# Nanobody mutations against a cupin domain

The surface this nanobody covers is a set of beta strands and their adjoining loops, where acidic and basic side chains lie among hydrophobic ones. It belongs to the target, an (S)-ureidoglycine aminohydrolase cupin domain-containing protein. All structures and binding effects described here are computed, and none is measured.

Target sequence: MKHSFAVHAPDADLAPEPLDPAQVVSGRPEVSGRMVDESADGRTCRGIWQMTPGVVTDTEADEVFVVVSGSATIEVTDGPTLRVGPGDMVVLREGDRTTWTVHETLRKVYVSHHPAG

Starting nanobody: QVQLVESGGGLVQAGGSLRLSCAASGFTFSFFAMGWYRQAPGKQRELVAAIGFSGYTHYGDSVKGRFTISRGNAKNTVYLQMNSLSVEDTAVYYCARLNPHKRPYDSESSYSYWGQGTQVTVSS

In silico complex, binder last:
């Protein structure tokens, strides 16, 4: 039986993740993360993610996140440019092509939705 | 550093069973979903099974009903129980760690860390 729980996001332990070198535009950014929960069907993921300064590209999932700390500029191809910092709630759409410029190590709490696997 | 070490492979007669283990180290195992992939000679690597950290499982169509993925978080180990084996199951089996933010489970690009593999050979 799954019980309700809480995680203190600002100081939660995260595990390093490799970046695909093809995603790195500049700098030496390092990504870390932790999946905190997933739905019974595996389609919804809840977690904490962090990236140190650098510039990367990505293709986004259907996601909402809140910035816990740090700052970034997110350029959406054929879309807006978002400047984000602590307390900002950000919505990204499935398939958005983005360029993230992380100015200060950014930590976020996210919920993302994915096609069933 | 992240390490995934498979064991339990070998030669088995058709109709038989085998249990693979993948010992994980260098990361907090319970934070990650894990997968088993296999590659037969001359074929592309394909998903066998994936398991979420909360117990969600997904299986490739060719193994559903015969194989069972499980995990022992206290032992930092993911398992693959393979029953009713046939010669078509002959392959190198790889353990892999899913990137926290990546989907789908059946895409190799969703996994960044891989074991060296263990050979499973099914004789007729």
């Amino acid at each position: 039986m799954k019980h309700s729980f809480a995680v203190h996001a600002p100081d939660a332990d995260l595990a390093p993740e490799p970046l695909d070198p093809a995603q790195v535009v500049s700098g030496r950014p390092e990504v870390s993360g932790r999946m905190v929960d997933e739905s019974a069907d595996g389609r919804t993921c809840r977690g904490i993610w962090q990236m140190t300064p650098g510039v990367v590209t990505d293709t986004e999932a259907d996601e909402v996140f809140v910035v816990v700390s740090g700052s970034a500029t997110i350029e959406v191809t054929d879309g807006p440019t978002l400047r984000v910092g602590p307390g900002d709630m950000v919505v990204l759409r499935e398939g958005d092509r983005t360029t993230w410029t992380v100015h200060e190590t950014l930590r976020k709490v996210y919920v993302s939705h994915h096609p069933a696997g | 550093q992240v390490q995934l070490v498979e064991s339990g492979g070998g030669l088995v007669q058709a109709g038989g069973s085998l249990r693979l283990s993948c010992a994980a180290s260098g990361f907090t195992f319970s934070f990650f979903a894990m997968g088993w992939y296999r590659q037969a000679p001359g074929k592309q690597r394909e998903l066998v099974a994936a398991i979420g950290f909360s117990g969600y499982t997904h299986y490739g169509d060719s193994v559903k009903g015969r194989f069972t993925i499980s995990r022992g978080n206290a032992k930092n180990t993911v398992y693959l129980q393979m029953n009713s084996l046939s010669v078509e199951d002959t392959a190198v089996y790889y353990c892999a760690r899913l990137n926290p933010h990546k989907r789908p489970y059946d895409s190799e690009s969703s996994y960044s860390y891989w074991g060296q593999g263990t050979q499973v050979t099914v004789s007729s």

Numbering runs sequentially along each chain, without an antibody scheme. Each round mutates the running best binder, initially this starting design.

## Round 1: F53K and Y113V

The starting design has no reliable pose, so its contacts are unknown. What is the expected effect of replacing aromatic rings with lysine in CDR2 and valine in CDR3?

Result: Binding is expected to diminish. The pose stays uncertain and offers no explanation.

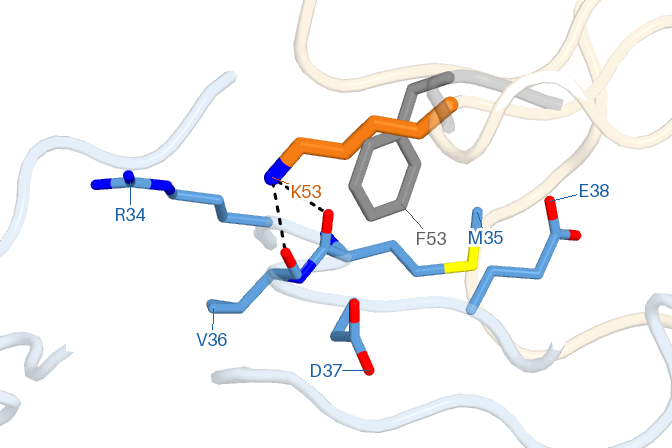
F53K near target R34 to E38, with the old side chain gray, the new one orange and target residues blue. Each close-up shows one of several predicted models, with close polar atoms joined by dashes; the text goes by what most predictions agree on, which may be fewer bonds.

## Round 2: Y105Q

Is trading this CDR3 tyrosine for a smaller, polar glutamine good or bad for binding?

Result: Bad, by prediction. Neither residue can be placed reliably against the target.

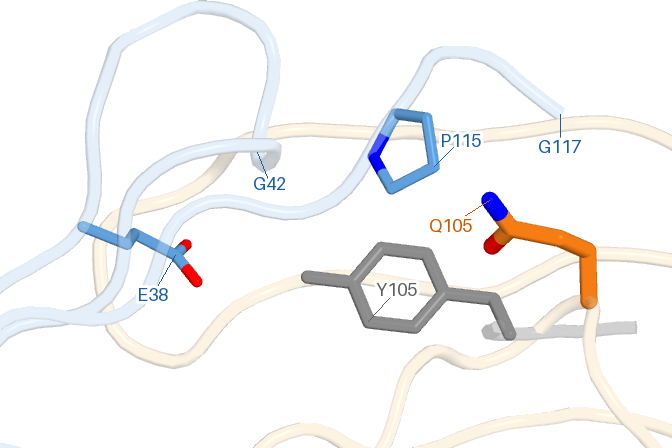
Y105Q with target E38, G42, P115 and G117.

## Round 3: G52D and R97G

CDR2 gains a negative charge and CDR3 loses a positive one. Is the binder likely to become stickier?

Result: No, it is predicted to be less sticky. Its placement remains unresolved, and the two effects cannot be separated.

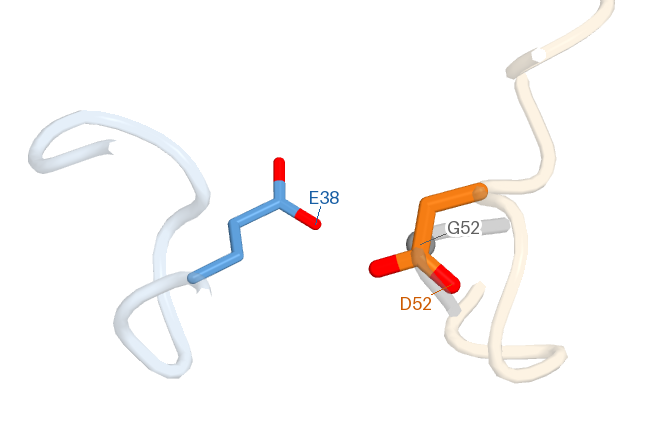
G52D beside target E38.

## Round 4: Y105R

What effect is expected from a flexible, positively charged arginine in place of the CDR3 tyrosine?

Result: Weaker binding is expected, still without a dependable pose. Since glutamine also fares worse, the ring may be useful here.

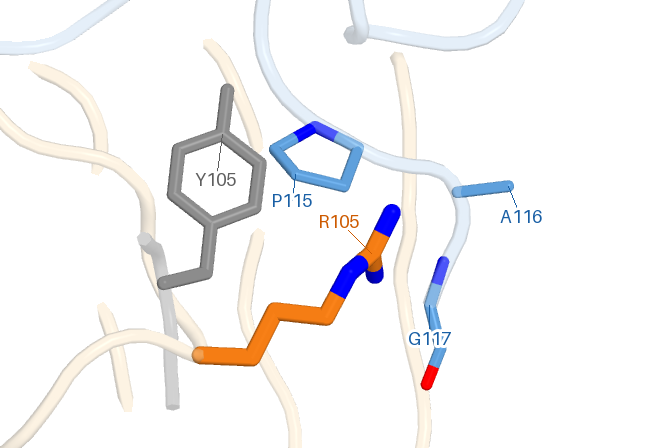
Y105R near target P115, A116 and G117, with the old binder laid onto the new pose.

## Round 5: F31E and G52Y

A CDR1 ring becomes an acid, and a CDR2 glycine becomes a bulky tyrosine. Good or bad for binding?

Result: Bad in the model, with no trustworthy contacts to say why. The starting design remains the running best.

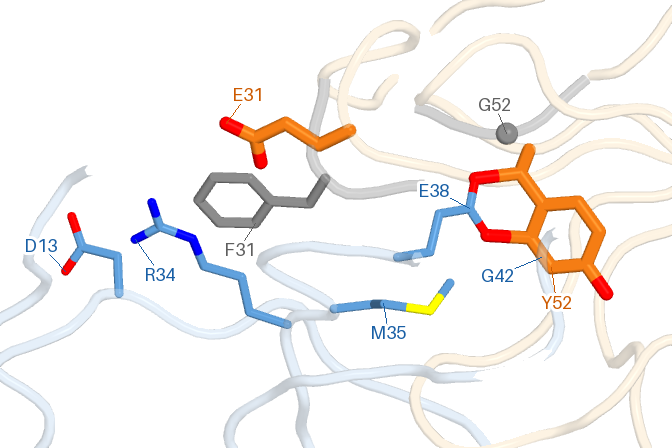
G52Y and F31E with target D13, R34, M35, E38 and G42.

## Round 6: F31W

Is enlarging this CDR1 phenylalanine to tryptophan likely to make the binder stickier?

Result: Yes, it is predicted to be far stickier, and it becomes the running best. A well-defined pose appears, with W31 against target D13 and R34. The broader ring probably offers these residues more surface to rest on, helping to anchor the loop.

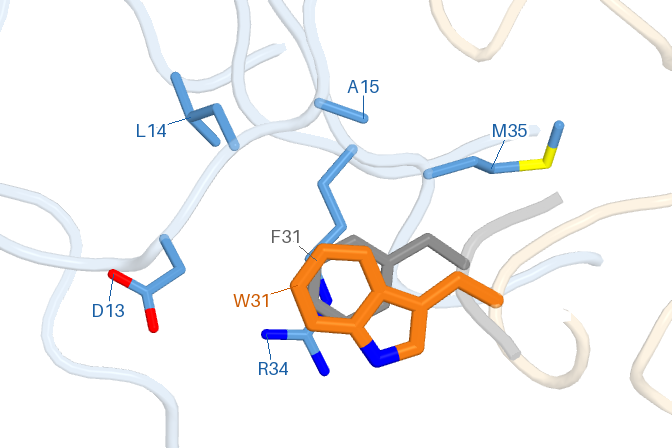
F31W with target D13, L14, A15, R34 and M35.

## Round 7: F53Y and K102T

Binder F53 lies along target M35 to E38, with a backbone hydrogen bond to E38. In CDR3, the backbone of K102 bonds to target H114. How are tyrosine and threonine expected to affect binding?

Result: They are expected to weaken it. Y53 adds hydrogen bonds to the target backbone from M35 to D37, but T102 only grazes target E17, and binder P100 and H101 lose bonds to target Y110 and K108. The CDR3 losses may outweigh the gains.

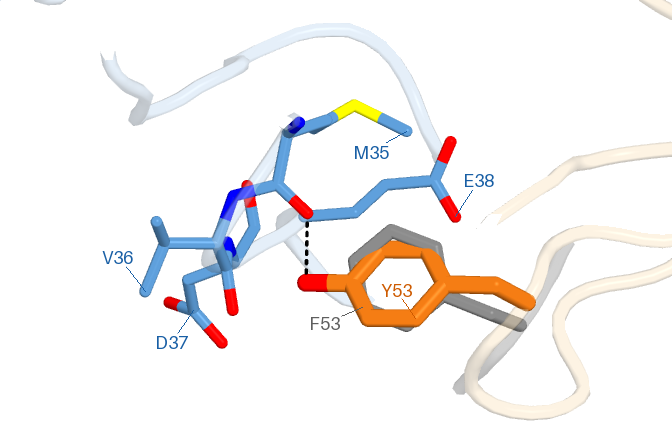
F53Y along target M35 to E38.

## Round 8: W31Q and P100Y

Binder W31 meets target D13 and R34. P100 in CDR3 touches target E17, G33 and R34, and its backbone bonds to target Y110. Is this pair of mutations good or bad?

Result: Very bad, by prediction. Q31 makes only glancing contact. Y100 reaches target M35 but lacks the backbone bond, and binder H101 loses its bonds to target E63 and K108. Losing either the broad ring or proline's rigidity could be responsible.

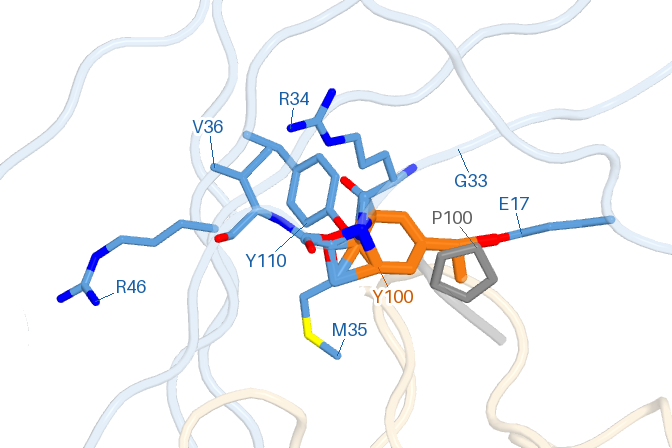
P100Y among target E17, G33, R34, M35 and Y110.

## Round 9: W31N

Here only the tryptophan against target D13 and R34 changes. Is asparagine likely to make the binder stickier?

Result: No, less sticky in the model. N31 merely brushes target M35, and a new salt bridge from binder R103 to target E38 does not compensate. A small amide seems unable to cover the patch.

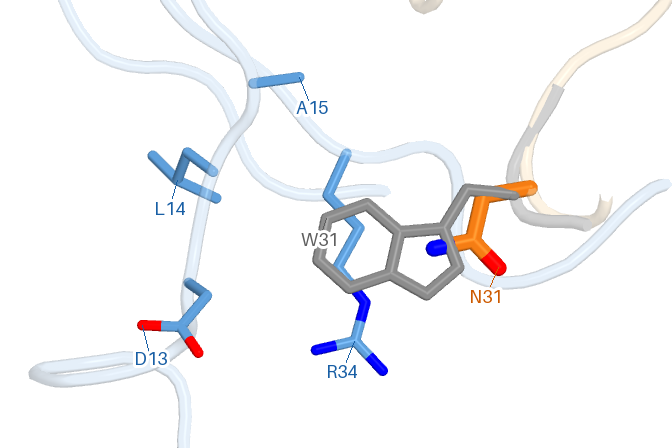
W31N with target D13, L14, A15 and R34.

## Round 10: W31F and K102R

The ring against target D13 and R34 shrinks, and the lysine whose backbone bonds to target H114 becomes arginine. What is the expected effect?

Result: Much weaker binding is expected, and the pose becomes uncertain again. Both swaps look conservative, but reversing round 6 could explain the drop, leaving arginine's own effect unknown.

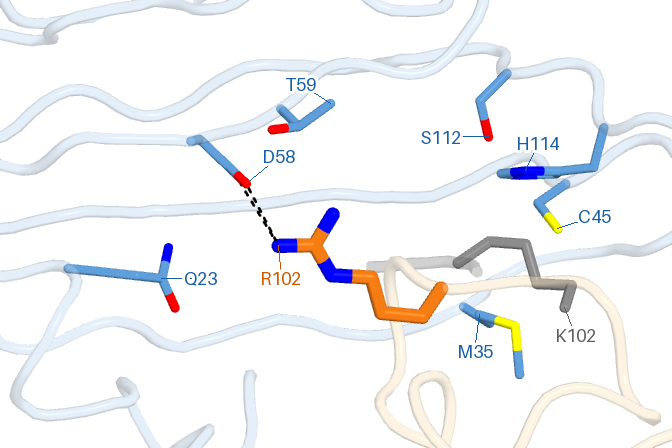
K102R with target residues including D58, T59, S112 and H114.

## Round 11: F53M and D106Y

Binder F53 covers target M35 to E38, while D106 in CDR3 has no lasting partner. Are methionine and tyrosine good or bad here?

Result: Good, by prediction, and both join W31 in the running best. M53 keeps the strand contacts, Y106 reaches target G117, and binder S54 gains hydrogen bonds to target E38 and S39. Tyrosine may help by extending the interface, though neither mutation is tested alone.

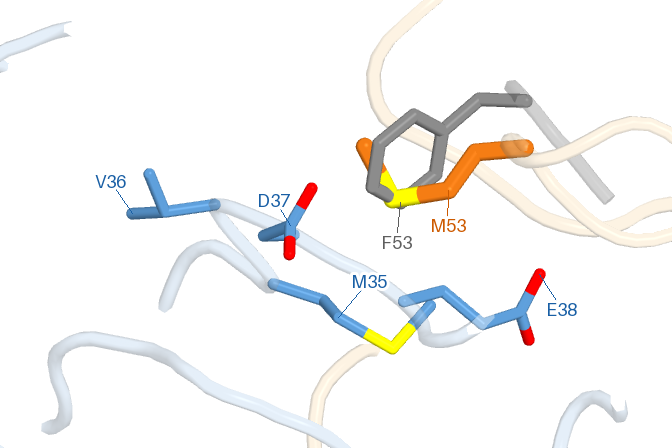
F53M along target M35 to E38.

## Round 12: F32I and R103N

F32 in CDR1 touches target A15. R103 in CDR3 lies against target M35, C45 and H114 and forms a salt bridge with E38. Are these smaller replacements likely to make the binder stickier?

Result: No, it is predicted to be far less sticky. I32 loses touch with the target, and N103 keeps C45 and H114 but gives up M35 and the salt bridge. Shorter reach at either position may contribute.

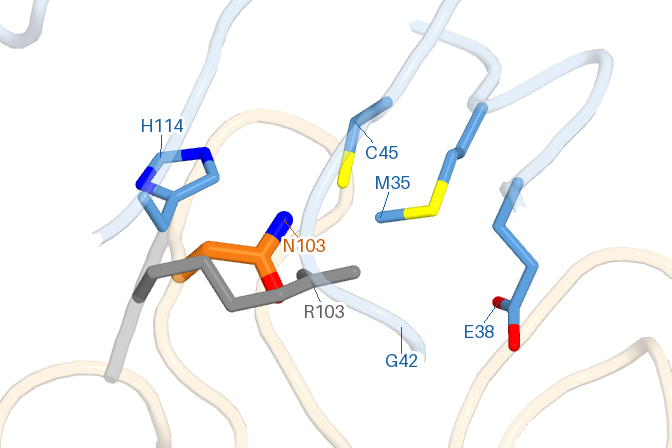
R103N with target M35, E38, G42, C45 and H114.

## Round 13: M53F and S110A

Binder M53 rests along target M35 to E38, while S110 in CDR3 makes no persistent contact. What is expected from restoring phenylalanine and introducing alanine?

Result: Binding is expected to improve, making this the running best. F53 holds the same strand and A110 still has no steady partner. The pose shifts, bringing binder Y56 onto target E38 and S39 and letting binder N99 bond to target E17. The mutated residues' own contacts do not explain the gain.

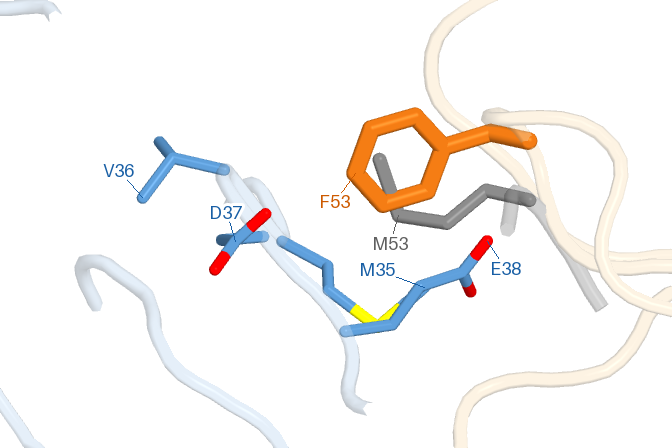
M53F along target M35 to E38.

## Round 14: H101Y

H101 in CDR3 nestles against target W49 and Y110, hydrogen bonding to target E63 and, through its backbone, to target S112. Is tyrosine good or bad here?

Result: Very bad in the model. The pose shifts, and Y101 touches target E17 and W49 without either bond. Histidine's compact ring and nitrogen atoms probably fit this partly polar site in a way the longer tyrosine cannot.

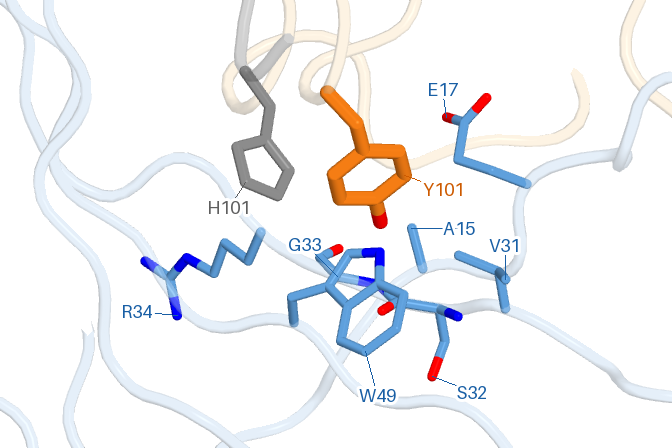
H101Y with target residues including E17, R34 and W49.

## Round 15: S54T and R103S

S54 in CDR2 bonds to target E38 through both backbone and side chain, and binder R103 now bonds to the backbone of target T59. Is this pair likely to add stickiness?

Result: No, the predicted grip is far weaker. T54 preserves both bonds, whereas S103 only skims target H114. That suggests the lost arginine is the cause, although threonine cannot be cleared.

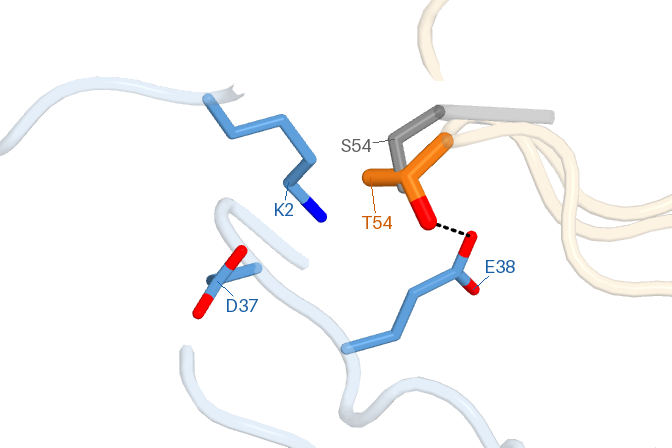
S54T with target K2, D37 and E38.

## Round 16: F32I

Binder F32 still rests on target A15. What effect is expected from isoleucine alone?

Result: Binding is expected to fall sharply. I32 makes no stable contact, and binder N99 and H101 lose their bonds to target E17 and E63. The ring may both cover A15 and help position CDR3.

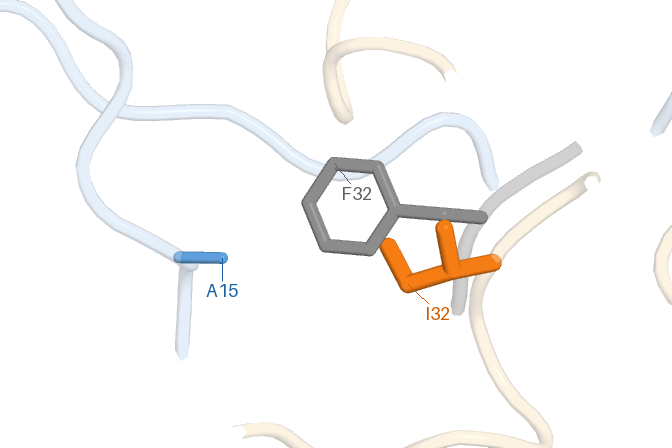
F32I beside target A15.

## Round 17: Y56E

Y56 in CDR2 spans target E38, S39 and A40. Good or bad for binding: glutamate in its place?

Result: Very bad, by prediction. E56 forms a salt bridge with target K2 but retains only A40 of the old contacts. The charge pair apparently cannot replace the ring's coverage, and nearby target acids may repel the glutamate.

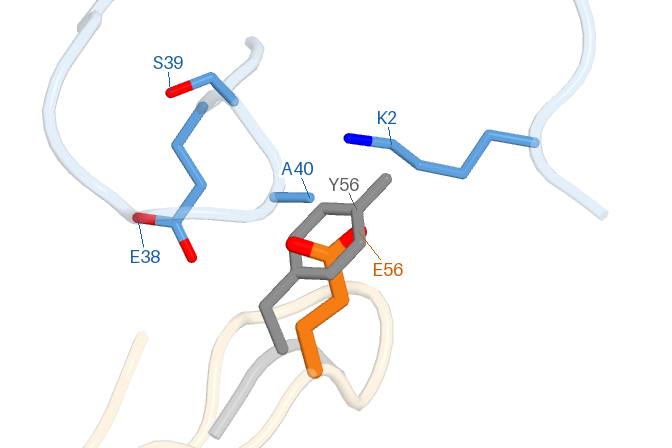
Y56E with target K2, E38, S39 and A40.

## Round 18: Y106S and Y113W

Binder Y106 bonds to the backbone of target P115 and lies against A116 and G117, while binder Y113 touches target P18. Is shrinking one and enlarging the other likely to make the binder stickier?

Result: No, far less sticky in the model. Neither new residue holds a contact, and binder Y56 slides toward target D41 and G42. Either tyrosine may help steady the pose.

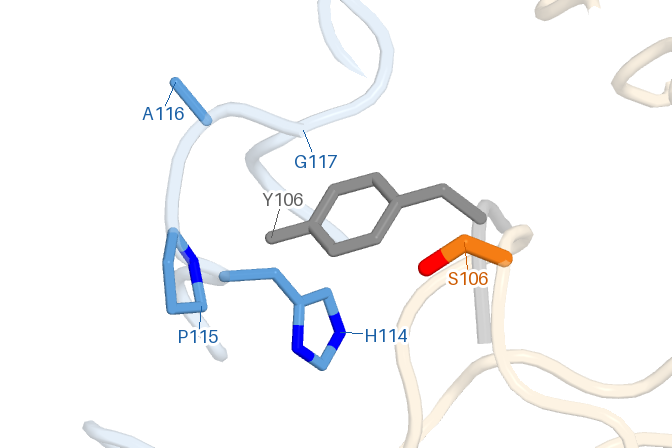
Y106S with target H114 to G117.

## The overall best

The design from round 13 ranks highest, with predicted binding far better than the start. It carries F31W, D106Y and S110A.

Final nanobody: QVQLVESGGGLVQAGGSLRLSCAASGFTFSWFAMGWYRQAPGKQRELVAAIGFSGYTHYGDSVKGRFTISRGNAKNTVYLQMNSLSVEDTAVYYCARLNPHKRPYYSESAYSYWGQGTQVTVSS

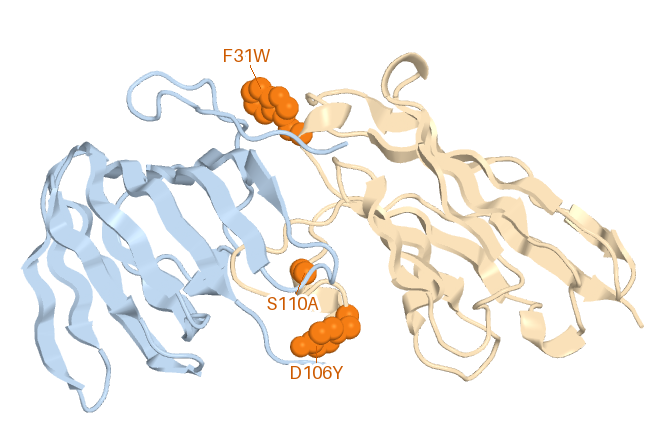
The final complex, with the target pale blue, the binder pale orange and side chains that differ from the start as orange spheres.

## What this target wants from a binder

The predictions favor aromatic residues in CDR1: tryptophan at binder position 31, over target D13 to A15 and R34, and phenylalanine at 32, on target A15. In CDR2 they favor tyrosine at 56, across target E38 to A40. Single mutations support all three. The best design also sets hydrophobic F53 along target M35 to E38, where methionine makes the same contacts, and bonds the hydroxyl of S54 to target E38.

In CDR3, the clearest predicted preference is histidine at 101, against target W49, Y110 and E63. Tyrosine at 105 also outranks both alternatives tried in the starting design. Paired mutations give less certain support to binder K102, which forms salt bridges with target D58 and E60, to R103 for its reach, and to Y106 and Y113 against the target's tail and P18.

The predictions argue against replacing these rings with small or charged side chains, and against assuming that one aromatic residue can stand in for another. A new salt bridge or hydrogen bond is no assurance of better modelled binding when existing contacts are lost along the way.